Side-chain replacements in a minibinder for lumazine synthase

The starting design was a 64-residue minibinder that laid two helices against its target, 6,7-dimethyl-8-ribityllumazine synthase from a Dehalococcoidia bacterium. All structures and effects on binding described here were computed predictions, not laboratory measurements.

Target sequence: MTEIAPDSNGEGLRVCIVVAEWNAFVTHKLLEGAKSGLRENGVQSDDITIAWVPGSFEVPAATRWSAESGRFDAVIALGTVIKGETDHYEHIASQAAAGIMETSQATGVPVVFGVLTCETPEQALDRAGGTQGNKGEEAATAAIQMARLRQRLA

Starting binder: MTERERRMLRRQARFFARRGMHGDVRFIADWDREHDGDDALADFLIDTFDDAWGEEKEKDEAAN

Predicted structure:
């Protein structure tokens, strides 16, 4: 029996962060968490690419372009959808998650989903550095672990 | 803060104003002051919201 332990060593990994501009009061904080998580785990600043898109609807497309480019070992997708932006905000997040999952499967590049779905701005901020931590930082750790796991399984 | 960032925040503030999200705007501003120490951003958000809210009130009064 062989167990491959989680590996958070980010040295040498190239990572793209796709981040939505809409709800910037949250997504900027998610971005800072992701950058911090990558750097704390050894990813060099020169190996981090940040791609801004208008909103969460555009996240899957830019994620796909990033994963298909061959330039990155992992992609982090960041966005925020708050109730009242559309009648079906839960479905938007579910569709974004499905598109991101398809991208990862089609390209073999890990794509970590960090698009928040919340009823209120307070709930979103709680997950972007507040009482429930920073989902951007968590996404960064997951991205590193998945990139290393892929290397070991390949 | 860039002009593009200001434009996006104005759009966000108008979104909040059309929905009457006064408490949420105040919460966000307080968050920015307390966690980031960014009084300028907090002031910009509140001022932009107040302007947008005033515009919504003027539209409602004109319609009556």

On the binder's first helix, M8, R11, Q12 and F15 gathered around target W22, while Q12 and F16 touched target F25. Binder Q12 also hydrogen-bonded to target N23. On the second helix, I28 lay against target F25 and P121, F27 and W31 met target L125, and D32 and D36 formed salt bridges with target K29. Each mutant was made from, and compared with, the best design at the time, called the parent sequence.

With R to T at position 19 and D to Q at position 36 in place, the binder was predicted to fall far short of the parent sequence. R19 had hydrogen-bonded to the backbone of target G84, and D36 had paired with target K29. The mutant could not be placed reliably on the target, and neither replacement could be blamed alone. Both were dropped.

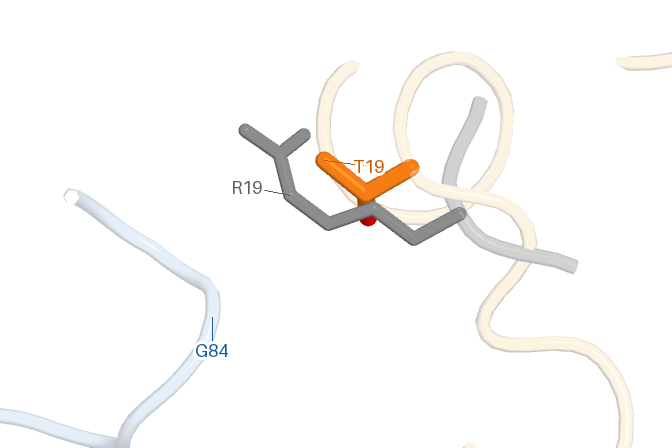
R to T at position 19 near target G84, with the old side chain gray, the new one orange and the target blue. Only one of the repeated predictions is pictured each time, with dashes for its possible hydrogen bonds; the text goes by what most predictions agree on, which may be fewer bonds.

Carrying F to W at position 16, the binder was expected to attach more firmly. This first-helix residue rested on target F25 before and after, and the larger indole may have covered that ring better. Some contacts nearby were lost, including binder R11 with target W22, but W16 entered the parent sequence.

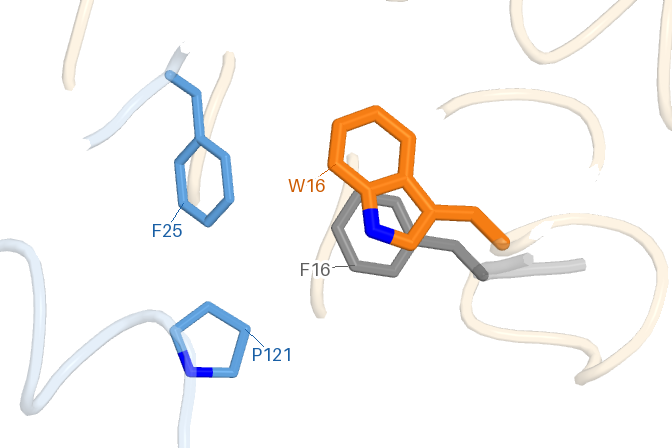
F to W at position 16, with target F25 and P121.

The prediction for E to D at position 5 was weaker binding. Both acids only grazed target H28 from the first helix, and binder R11 regained its contact with target W22, so the contacts did not explain the decline. E5 stayed.

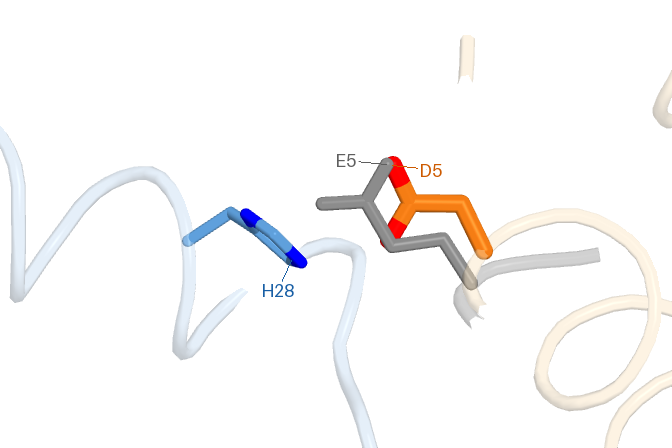
E to D at position 5, with target H28.

With W to T at position 31, the modelled binder appeared to underperform the parent sequence badly. W31 had reached from the second helix to target L125 and G130, whereas the mutant found no dependable binding position. Threonine was probably too small to span that surface, and W31 was retained.

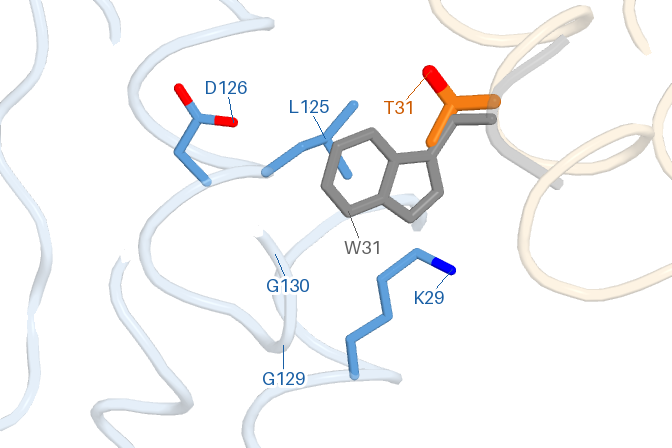
W to T at position 31, with target K29, L125, G129 and G130.

Carrying R to L at position 4 and F to Y at position 15, the binder was predicted to hold the target more tightly. Position 4 traded a salt bridge with target E21 for nonpolar packing against target W52. Y15 kept the old ring's contact with target W22, though not with E85. Along the same helix, binder M8 shifted from target W22 to A24 and W52, and binder E5 gained a hydrogen bond to target H28. Better burial of W52 may have helped, but the replacements were not tested separately. Both were carried forward.

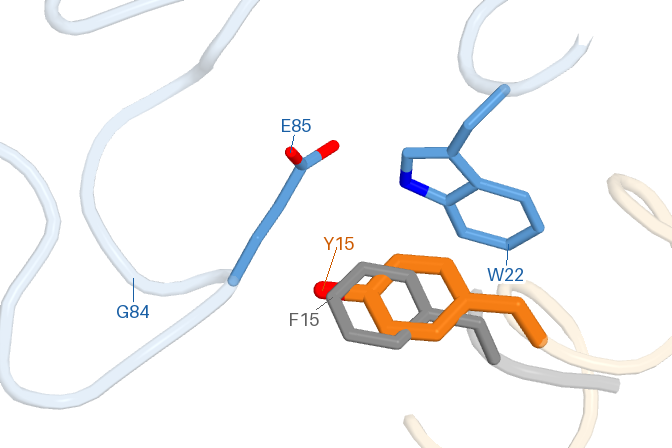
F to Y at position 15, with target W22, G84 and E85.

The computed effect of M to V at position 8 was much weaker binding. Valine still touched target E21 and W52 but missed A24, and binder Q12 lost its contact with target W22 and its hydrogen bond to the N23 backbone. New contacts from binder E5 and L9 did not compensate. Methionine's long, flexible chain seemed to fit here better than a short, branched one, and it was kept.

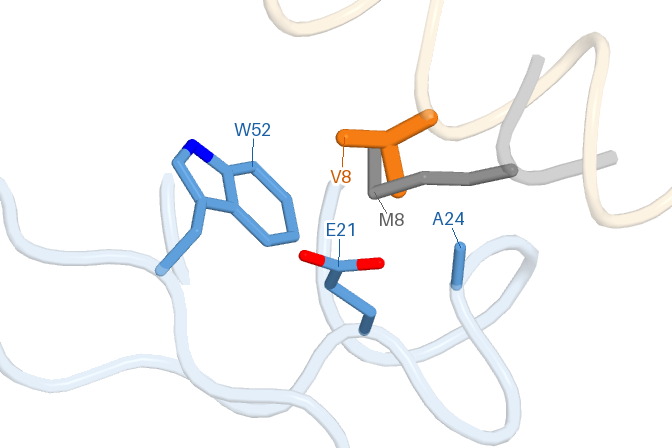
M to V at position 8, with target E21, A24 and W52.

With D to V at position 32 in place, the binder fared far worse than the parent sequence in the prediction, and its placement became uncertain. Valine could not reproduce the salt bridge from D32 to target K29, and may also have suited the second helix poorly. The mutant was set aside.

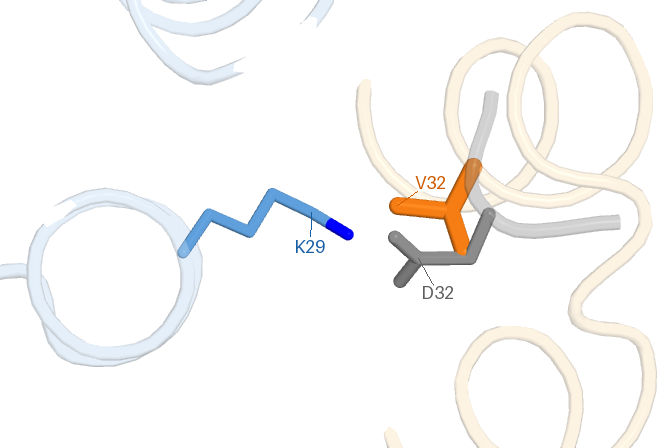
D to V at position 32, with target K29.

Bearing Q to E at position 12, the binder was expected to attach less firmly. Glutamine had lain against target W22 and F25 while hydrogen-bonding to N23. Glutamate bonded to the target backbone at N23, A24 and F25 but gave up the aromatic contacts. The cost of burying a charge may have outweighed the new bonds, and Q12 remained.

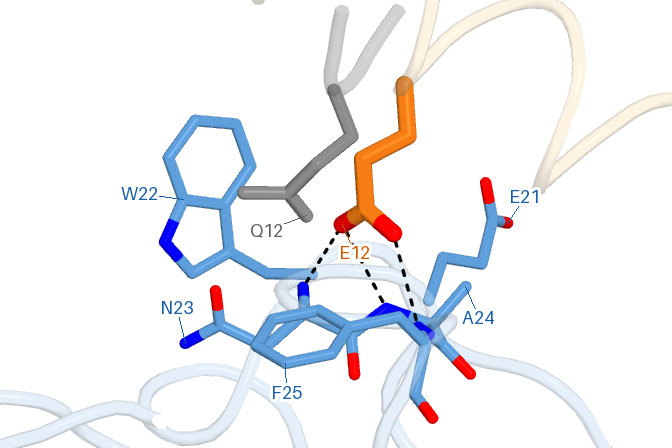
Q to E at position 12, with target W22, N23, A24 and F25.

The forecast for I to F at position 28 was a large loss of binding. Isoleucine had fitted against target F25 and P121 from the second helix, and no trustworthy arrangement emerged with phenylalanine. The rigid ring was probably too bulky for that space and was not adopted.

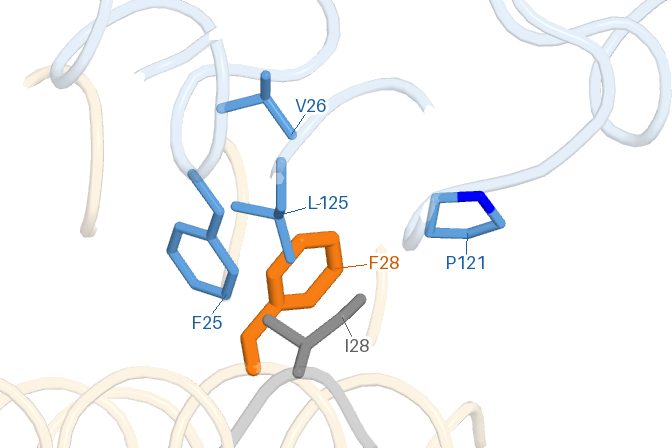
I to F at position 28, with target F25, V26, P121 and L125.

With I to A at position 28, the modelled binder appeared roughly to match the parent sequence. Alanine kept the contact with target F25 and lost P121, while contacts along the first helix rearranged. The position seemed to tolerate lost volume much better than added bulk. With no clear gain, I28 stayed.

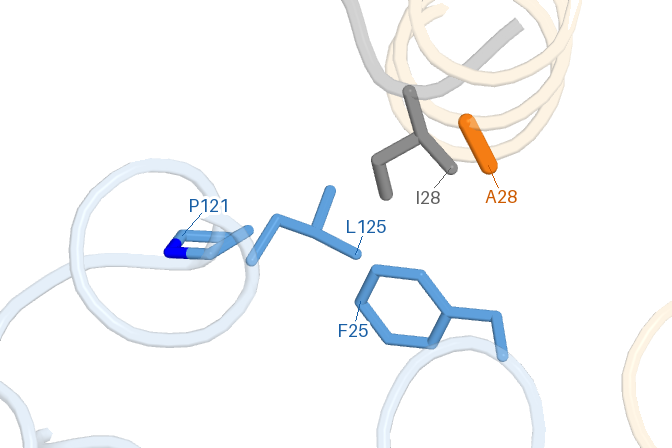
I to A at position 28, with target F25, P121 and L125.

Carrying E to F at position 5, the binder was predicted to grip more firmly. Glutamate had touched and hydrogen-bonded to target H28, whereas phenylalanine lay against both H28 and A24. Covering this face of the target helix with a nonpolar group was apparently worth more than the hydrogen bond. F5 joined the parent sequence.

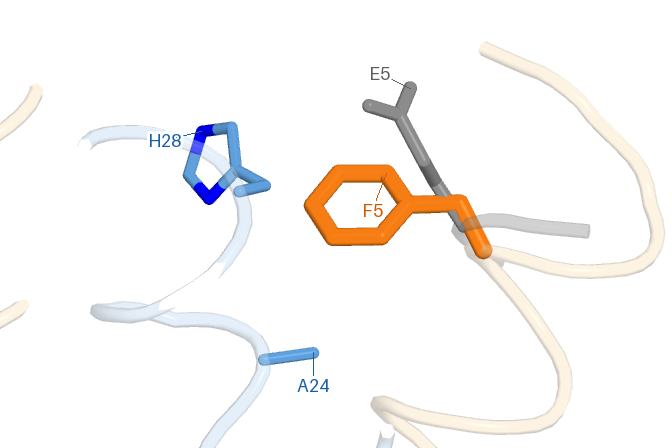
E to F at position 5, with target A24 and H28.

The expectation for W to E at position 31 was weaker binding. In this parent sequence, tryptophan spanned target K29, L125 and G129, but glutamate reached only L125, and binder D24 lost touch with target P121. The acid formed no salt bridge with target K29, and the site seemed to prefer a broad ring. W31 was kept.

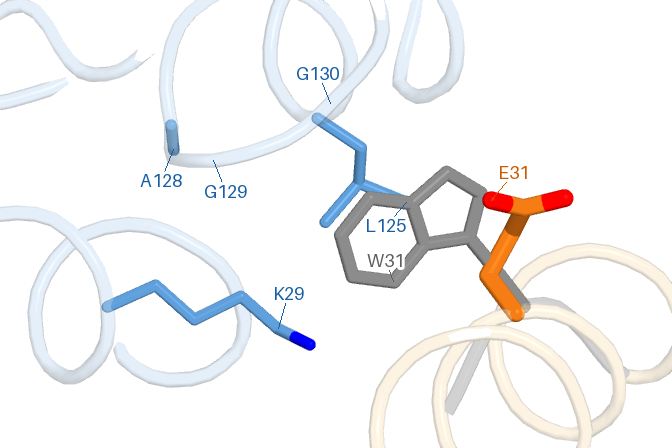
W to E at position 31, with target K29, L125 and G129.

With R to Q at position 19 in place, predicted binding stayed about level with the parent sequence. The hydrogen bond to the backbone of target G84 disappeared, and glutamine made no lasting contact in its stead, which suggested that the bond contributed little in this design. The replacement was not taken up.

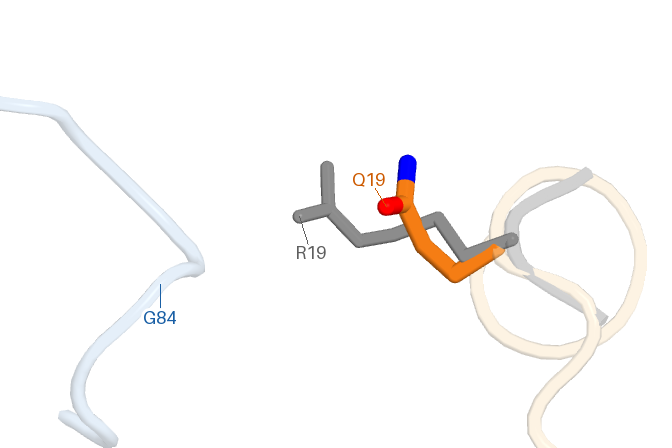
R to Q at position 19, with target G84.

Carrying F to L at position 5, the binder was expected to attach about as firmly as before. Leucine stayed on target H28 but missed A24, and binder D24 and F27 lost their respective contacts with target P121 and L125. Nonpolar cover for H28 therefore seemed to matter more than an aromatic ring as such. F5 remained.

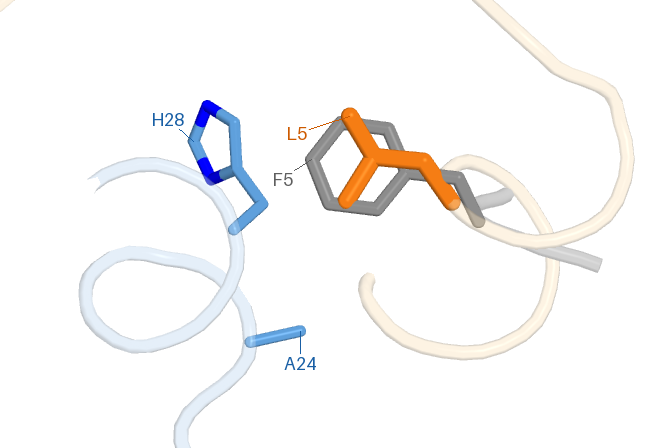
F to L at position 5, with target A24 and H28.

The prediction for M to K at position 8 together with Q to Y at position 12 was far weaker binding. M8 had nestled against target E21, A24 and W52, and Q12 had bonded to target N23 beside W22 and F25. The mutant had no reliable placement. A charge in the first site, a bulky ring in the second, or both could have been responsible, and neither was kept.

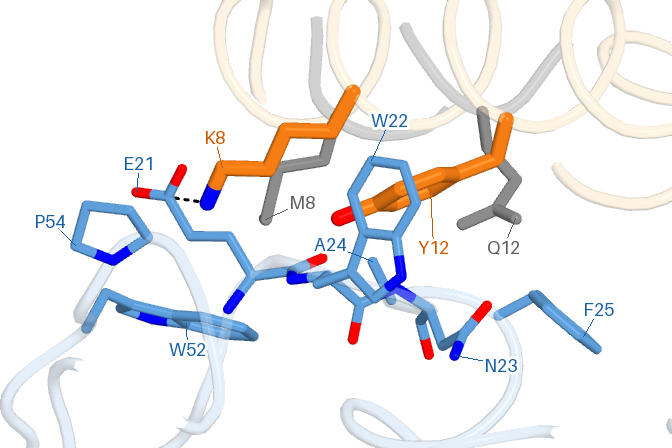
M to K at position 8 and Q to Y at position 12, with target E21 through F25, W52 and P54.

With R to E at position 19 and D to E at position 32, the binder appeared in the model to be on a par with the parent sequence. E19 had no persistent contact to replace the bond to target G84, while E32 preserved the salt bridge with target K29. Some packing by binder Q12, F27 and W31 was lost at no clear net cost. Set beside the valine mutant, this suggested that charge mattered more than length at position 32. The parent sequence was left unchanged.

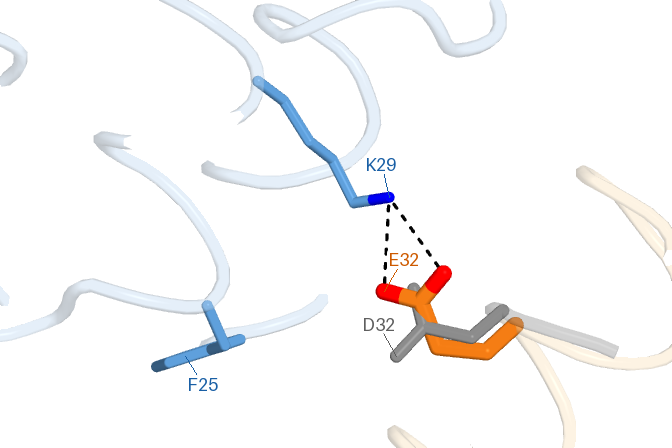
D to E at position 32, with target F25 and K29.

The best design overall carried R to L at position 4, E to F at position 5, F to Y at position 15 and F to W at position 16, all on the first helix. It was predicted to bind far better than the starting design, and its interface was modelled with confidence.

Final binder: MTELFRRMLRRQARYWARRGMHGDVRFIADWDREHDGDDALADFLIDTFDDAWGEEKEKDEAAN

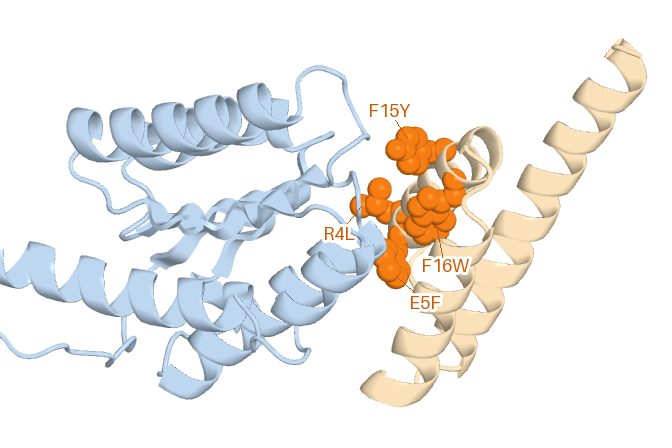
The final complex, with the target pale blue, the binder pale orange and the side chains that differ from the start as orange spheres.

Taken together, the predictions favored a first helix that covered target W22, A24, F25, H28 and W52 with nonpolar and aromatic side chains. On the binder, that meant F or L rather than an acid at position 5, M at 8 and W at 16, with L4 and Y15 supported only as a pair. Among these, a neutral Q12 was preferred for bonding to target N23. On the second helix, they favored I or A at position 28 against target F25, a broad W31 over target L125, and an acid at 32 facing target K29. Binder position 19 tolerated Q, or E alongside E32, although T19 combined with Q36 fared very poorly. The predictions also argued against valine at 8 or 32, an acid at 12, K8 combined with Y12, a bulky ring at 28, and a smaller polar residue at 31.